# A minibinder against antibiotic biosynthesis monooxygenase

The target, antibiotic biosynthesis monooxygenase from a Deltaproteobacteria bacterium: MPATYRAWPPWCQHRRQDGPRGRPGEASMIVIAGSVAARPERREEAIRVARTMAAATRAEAGCVTYRFSADLDDPNTLLIFEEWESEEALARHFQSPHMAAFRQALPGLLAGVPALKRYGVASATAM

The starting 65-residue binder: DERVERALEELERILERAANNPDLWVEAYRYVVETAFRNLSDEDLDRLSPDSRRVLEEMDEAFSF

This is the structural model for those sequences.
């Protein structure tokens, strides 16, 4: 029987400031970047889960980039690079049904805790 | 409910052990999403201690991307 996907409890604080609290003139792009190690024996499944997550995420309003890559020095390390138009868009992403499914599917495939950073972007210009 | 009480006690124990031991977080987070959240409602989870809620929030941040 498939697992019932469930939203995290309302008191999880990373989500509480995502709504209209954003100030339009101060909204800025957010970058999330980092890595996560897949278990070597579960790598192919981790990639399938990541691809499914990425496809759904790229359809979200406010998602500019959402990409998984394999590290050249360690193919069991998956790199993630994300660009979001605003904190509001990112907060909606964390509340999405595909995020809930992702949180349930991916951790059993990992060898360790993700190493991620969040960056506020002062400017971004195509080269 | 006896099953709910046992599940809450087990969750509290798991989160307490993980609180100061990041090496346990992957397995603890897996238990949360695969077992605890299937057996416990939001009302049940509101009964967690403040320390356990804090650990869950930290884990949620670590695994949210």
């Amino acid at each position: 029987m498939p697992a019932t996907y469930r939203a995290w409890p309302p008191w999880c604080q990373h989500r509480r400031q995502d709504g209209p609290r954003g100030r339009p003139g101060e909204a800025s792009m957010i970058v999330i970047a980092g890595s996560v190690a897949a278990r070597p024996e579960r790598r192919e499944e981790a990639i399938r889960v990541a691809r499914t997550m990425a496809a759904a995420t790229r359809a979200e309003a406010g998602c500019v980039t959402y990409r998984f890559s394999a590290d050249l020095d360690d193919p069991n390390t998956l790199l993630i690079f994300e660009e979001w138009e605003s904190e509001e868009a990112l907060a909606r992403h964390f509340q999405s049904p595909h995020m809930a499914a992702f949180r349930q599917a991916l951790p059993g495939l990992l060898a360790g805790v993700p190493a991620l950073k969040r960056y506020g972007v002062a400017s971004a210009t195509a080269m | 409910d006896e099953r709910v009480e046992r599940a809450l006690e087990e969750l509290e124990r798991i989160l307490e052990r993980a609180a100061n031991n990041p090496d346990l977080w992957v397995e603890a987070y897996r238990y949360v999403v695969e077992t605890a959240f299937r057996n416990l409602s939001d009302e049940d989870l509101d009964r967690l201690s403040p320390d356990s809620r804090r650990v869950l929030e930290e884990m949620d941040e670590a695994f949210s991307f």

The site joined the target's N-terminal segment, around Trp8 and Trp11, to a stretch from His93 to Leu116. The binder's second helix lay across target Trp8, Pro107 and Val113, while its third and fourth helices met target Trp11. Its last residue, Phe65, sat among target Phe68, Phe102, Leu106 and Leu116.

All structures and binding outcomes here were computed, not measured. Each candidate was compared with the parent, the best design up to that point.

## The contacts with target Trp8 and Trp11

Y29I/V32Y changed the binder's second helix, where Tyr29 touched target Trp8, Arg103 and Pro107, and Val32 touched target Trp8. With both introduced, the predicted verdict was no change in binding. Ile29 lost target Arg103, but both new side chains still met that tryptophan, perhaps preserving enough nonpolar contact.

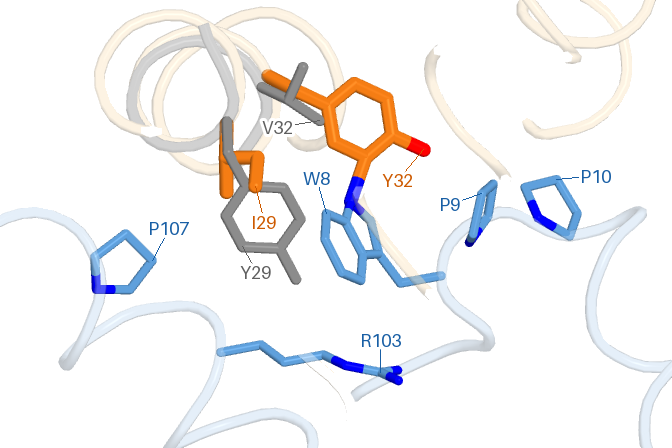
Y29I/V32Y near target Trp8, Arg103 and Pro107, with old side chains gray, new ones orange and target residues blue. Here and below, any dashes link polar atoms that lie close in one sampled model; the text counts only contacts that most of the models share.

R53K replaced a fourth-helix arginine resting against target Trp11. The modelled hold was neither tighter nor looser. Lysine, also long and positive, kept the contact, although binder Asp46 lost its hydrogen bond to the same tryptophan.

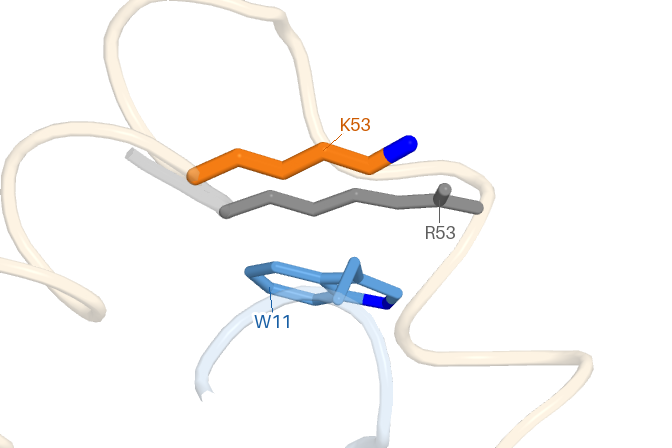
R53K beside target Trp11.

D46A removed that hydrogen-bonding aspartate from the third helix. The computed outcome was no real change in binding. Alanine only grazed target Trp11, suggesting that the bond contributed little.

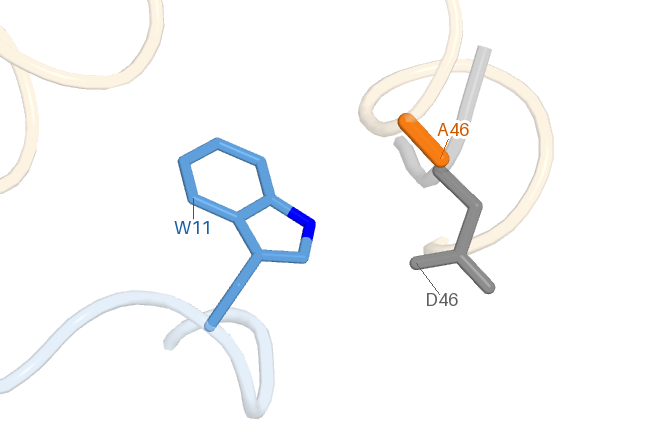
D46A beside target Trp11.

## The second helix, from target Arg6 to Val113

R30L replaced a second-helix arginine that lay against target Pro107, close to the like charge of target Arg39. This variant was predicted to be as effective as the parent. Leucine touched target Pro107 and Gly108, but removing the charge was apparently not enough to help.

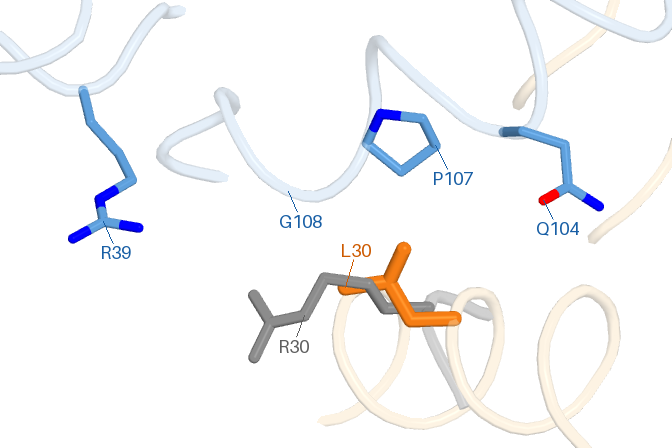
R30L near target Arg39, Pro107 and Gly108.

R30K exchanged the same arginine for another positive residue. The target was expected to be held equally tightly. Lysine hardly reached target Pro107 or Gly108, so the original packing was probably dispensable.

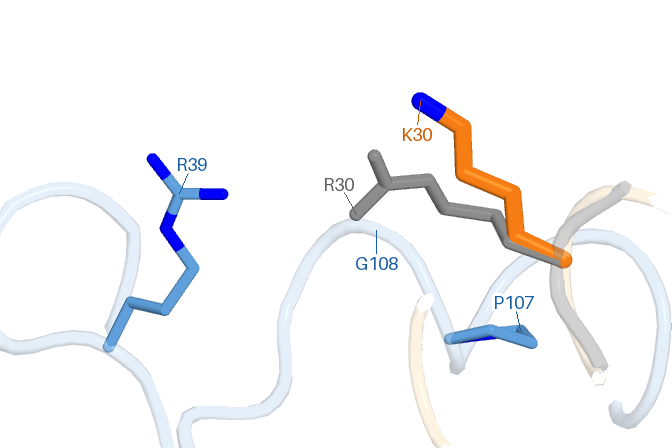
R30K near target Arg39, Pro107 and Gly108.

F37L/S64G altered binder Phe37, which covered target Trp8 and Pro9, and binder Ser64, which touched target Phe94 and hydrogen-bonded to target Arg103. The candidate was predicted to bind as avidly as the parent. Leu37 met target Trp8 and Arg6, with a backbone hydrogen bond to the latter, while Gly64 made only glancing contacts. Binder Tyr29 gained a hydrogen bond to target Arg103, possibly offsetting the lost one.

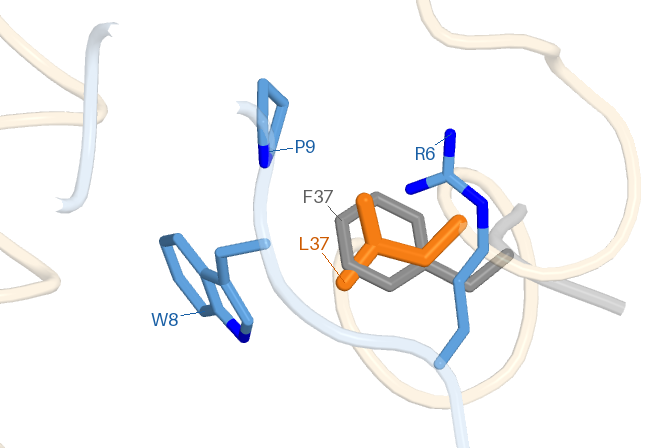
F37L near target Arg6, Trp8 and Pro9.

R30W/L40F replaced binder Arg30, on target Pro107, and the loop residue Leu40, which brushed target Arg6. The computed verdict was unchanged binding. Trp30 spread over target Gln104, Pro107 and Gly108, and Phe40 formed a backbone hydrogen bond to target Arg6. The added contacts did not explain the flat result.

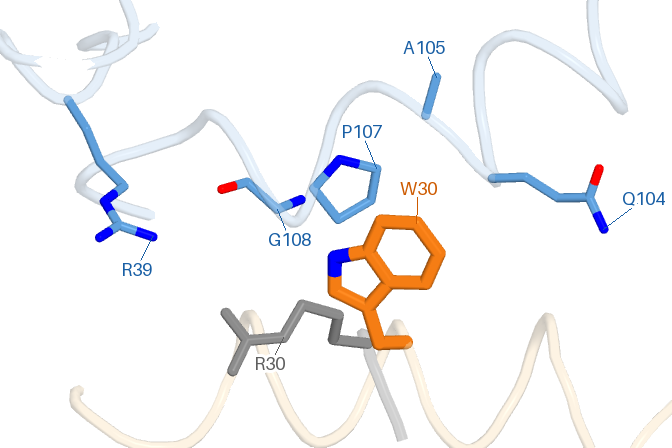
R30W near target Gln104, Pro107 and Gly108.

P22R changed the start of the second helix, where proline scarcely touched target Val113. The predicted effect was a tighter hold, and this candidate became the parent. Arg22 packed against that valine, probably because its long aliphatic stem could reach where the proline ring could not.

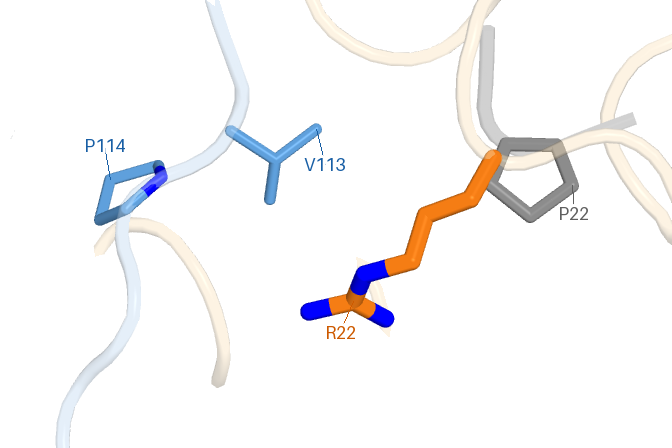
P22R near target Val113 and Pro114.

F37V shrank binder Phe37, which in this parent touched target Arg6, Trp8 and Pro9. The modelled outcome was no real gain or loss of binding. Valine kept only a faint contact with target Arg6, suggesting that the aromatic ring was not essential.

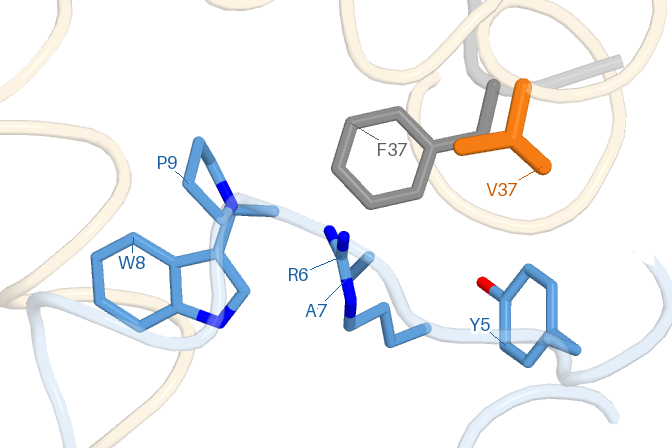
F37V near target Arg6, Trp8 and Pro9.

## The fourth helix and the region of target Arg39

E27M/L56A removed binder Glu27's salt bridge to target Arg39 and shortened binder Leu56, which lay against target Trp8 and Trp11. The variant was computed to be an equally effective binder. Met27 made no lasting contact, but Ala56 still met both tryptophans, which may explain why the smaller side chain was tolerated.

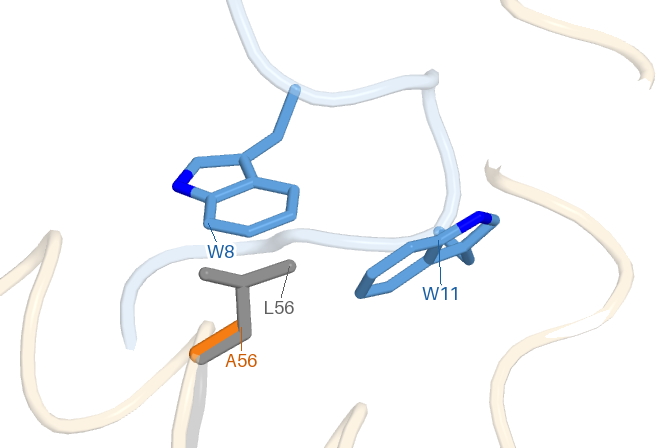
L56A near target Trp8 and Trp11.

E27P replaced the same salt-bridging glutamate in the second helix, this time alone. The target was predicted to be held just as tightly. Proline had no stable contact with it, so the bridge probably added little.

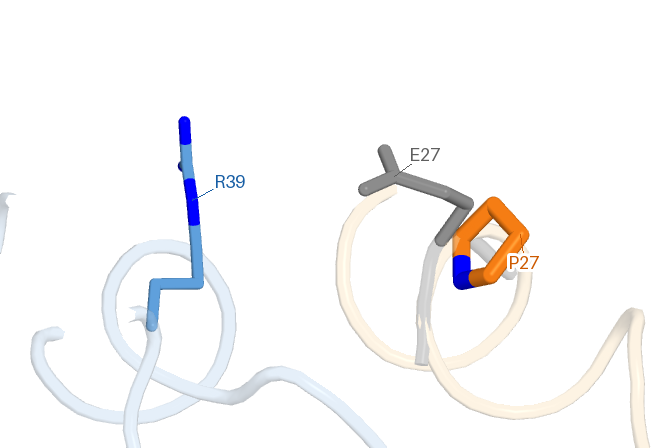
E27P near target Arg39.

F63M changed a fourth-helix phenylalanine seated against target Leu110, Val113 and Pro114. The candidate was expected to bind less avidly than the parent and was dropped. Methionine kept target Pro114 but traded the other contacts for target Arg103, Leu106 and Pro107, with a backbone hydrogen bond to the arginine. A broad, rigid ring probably suited the hydrophobic patch better than a flexible chain.

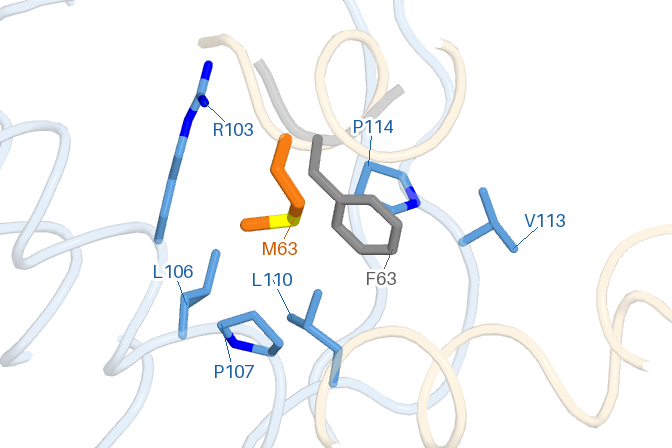
F63M among target Arg103, Leu106, Pro107, Leu110, Val113 and Pro114.

## Around target Gln104, Pro107 and the tryptophans

R30D/F37L reversed the charge of binder Arg30, on target Pro107 and near target Arg39, and shortened binder Phe37, on target Arg6, Trp8 and Pro9. The predicted verdict was improved binding, and both replacements were carried forward. Asp30 stayed against target Pro107 and hydrogen-bonded to the backbone of target Gly108, while Leu37 retained only target Trp8. Binder Tyr29 gained a hydrogen bond to the backbone of target Arg103, and binder Glu34 reached target Pro107. The new bonds and the charge reversal may have helped, but neither replacement was tested alone.

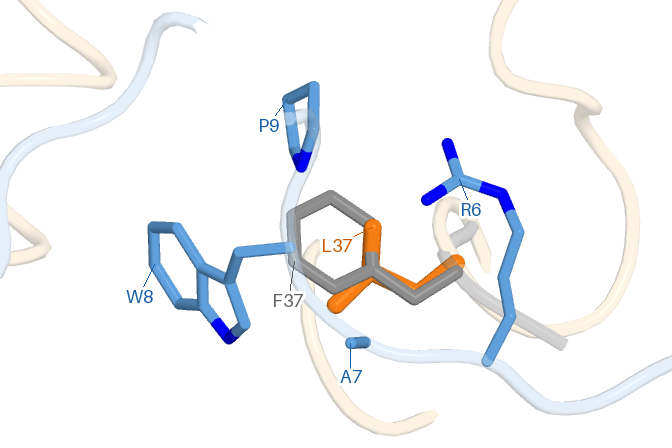
F37L near target Arg6, Trp8 and Pro9.

V32L enlarged a second-helix valine touching target Trp8. The computed hold was neither tighter nor looser. Leucine kept that contact without finding another, while binder Tyr29 lost target Pro107. The extra bulk apparently offered little.

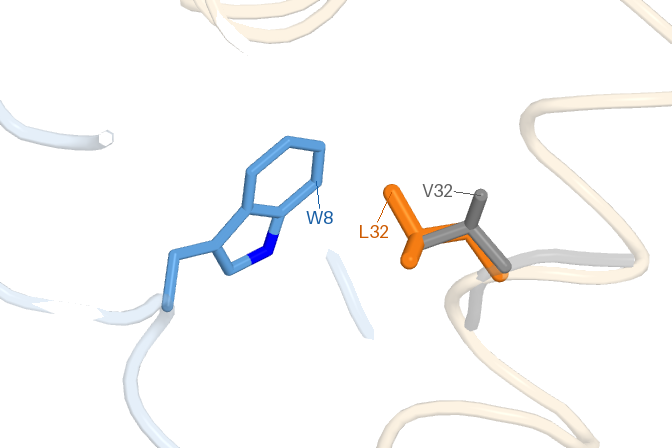
V32L beside target Trp8.

A7I replaced a first-helix alanine with no persistent target contact. The predicted outcome was no real change in binding. Isoleucine made none either, consistent with a position outside the interface.

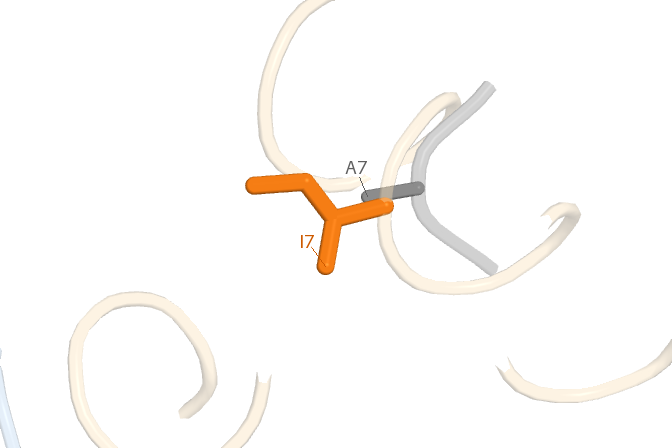
A7I, with no target residue close enough to be drawn.

E57A trimmed a fourth-helix glutamate lying against target Trp11 and Cys12. This variant was modelled as binding just as well as the parent. Alanine kept only the cysteine contact, suggesting that other binder residues covered the tryptophan adequately.

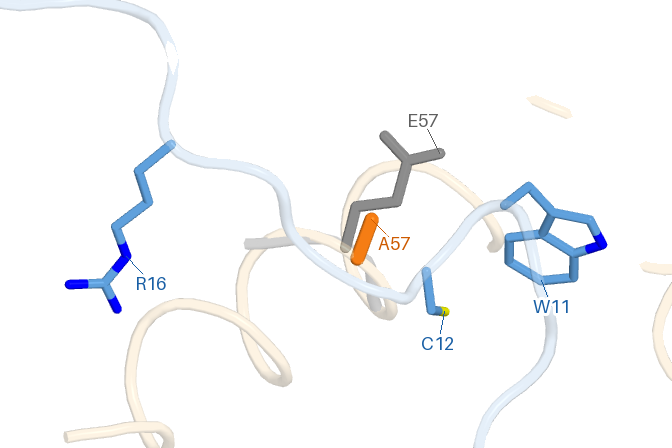
E57A near target Trp11 and Cys12.

E34N replaced the second-helix glutamate that had come to rest on target Pro107. The target was predicted to be held more tightly, and this candidate became the parent. Asn34 packed against target Gln104 and hydrogen-bonded to its backbone, probably because an amide can donate a hydrogen bond where a carboxylate cannot. Nearby contacts also shifted: binder Val26 moved from target Val113 to Pro107, and binder Tyr29 exchanged its hydrogen bond to target Arg103 for packing.

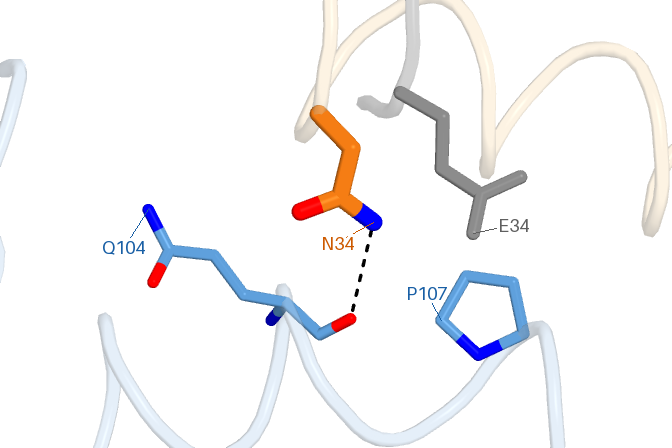
E34N near target Gln104 and Pro107.

E27P/V32L combined replacements of binder Glu27, now without a lasting target contact, and binder Val32, on target Trp8. The candidate was expected to bind as avidly as the parent. Pro27 stayed out of contact and Leu32 kept the tryptophan, in line with their separate results.

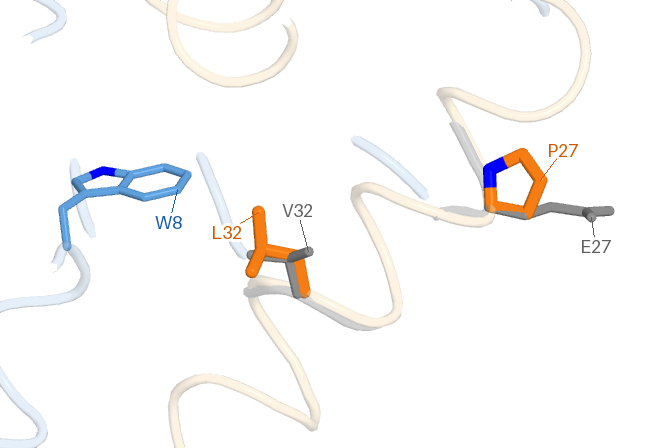
V32L and E27P, with target Trp8.

## The interface as a whole

The best design carried P22R/R30D/E34N/F37L and was predicted to bind far better than the starting binder, with a confidently modelled interface.

Its sequence: DERVERALEELERILERAANNRDLWVEAYDYVVNTALRNLSDEDLDRLSPDSRRVLEEMDEAFSF

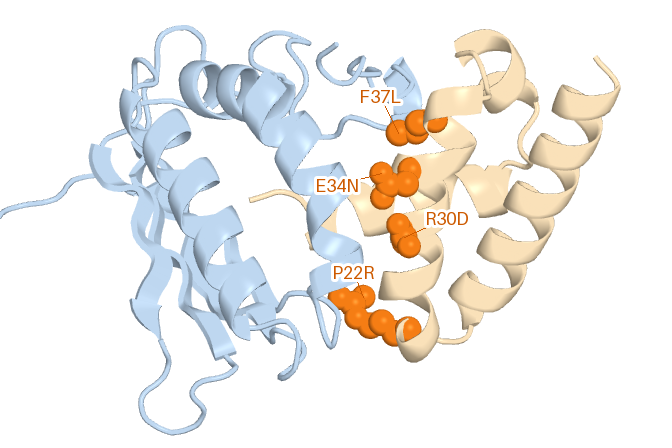
The final complex, with the target pale blue, the binder pale orange and side chains differing from the start as orange spheres.

The predictions favored nonpolar cover for target Trp8, supplied by binder positions 29, 32, 33, 37 and 56, with latitude in size wherever it was tested. Binder Phe65 sat in the target's hydrophobic pocket, with backbone hydrogen bonds to target Tyr66 and His93, and binder Asp42 and Asp60 paired with target Arg6 and Arg103. Those binder residues were never replaced, so their importance was inferred from structure alone.

Along the second helix, the predictions favored a long side chain such as arginine at 22, reaching target Val113, and asparagine at 34, bonding to the backbone of target Gln104. They also favored aspartate at 30 together with leucine at 37, although the final model no longer showed the aspartate's hydrogen bond. Leucine or lysine at 30, and the replacements around target Trp11, brought no predicted gain. The change to avoid was methionine at binder position 63, where the predictions favored an aromatic ring against target Leu110, Val113 and Pro114.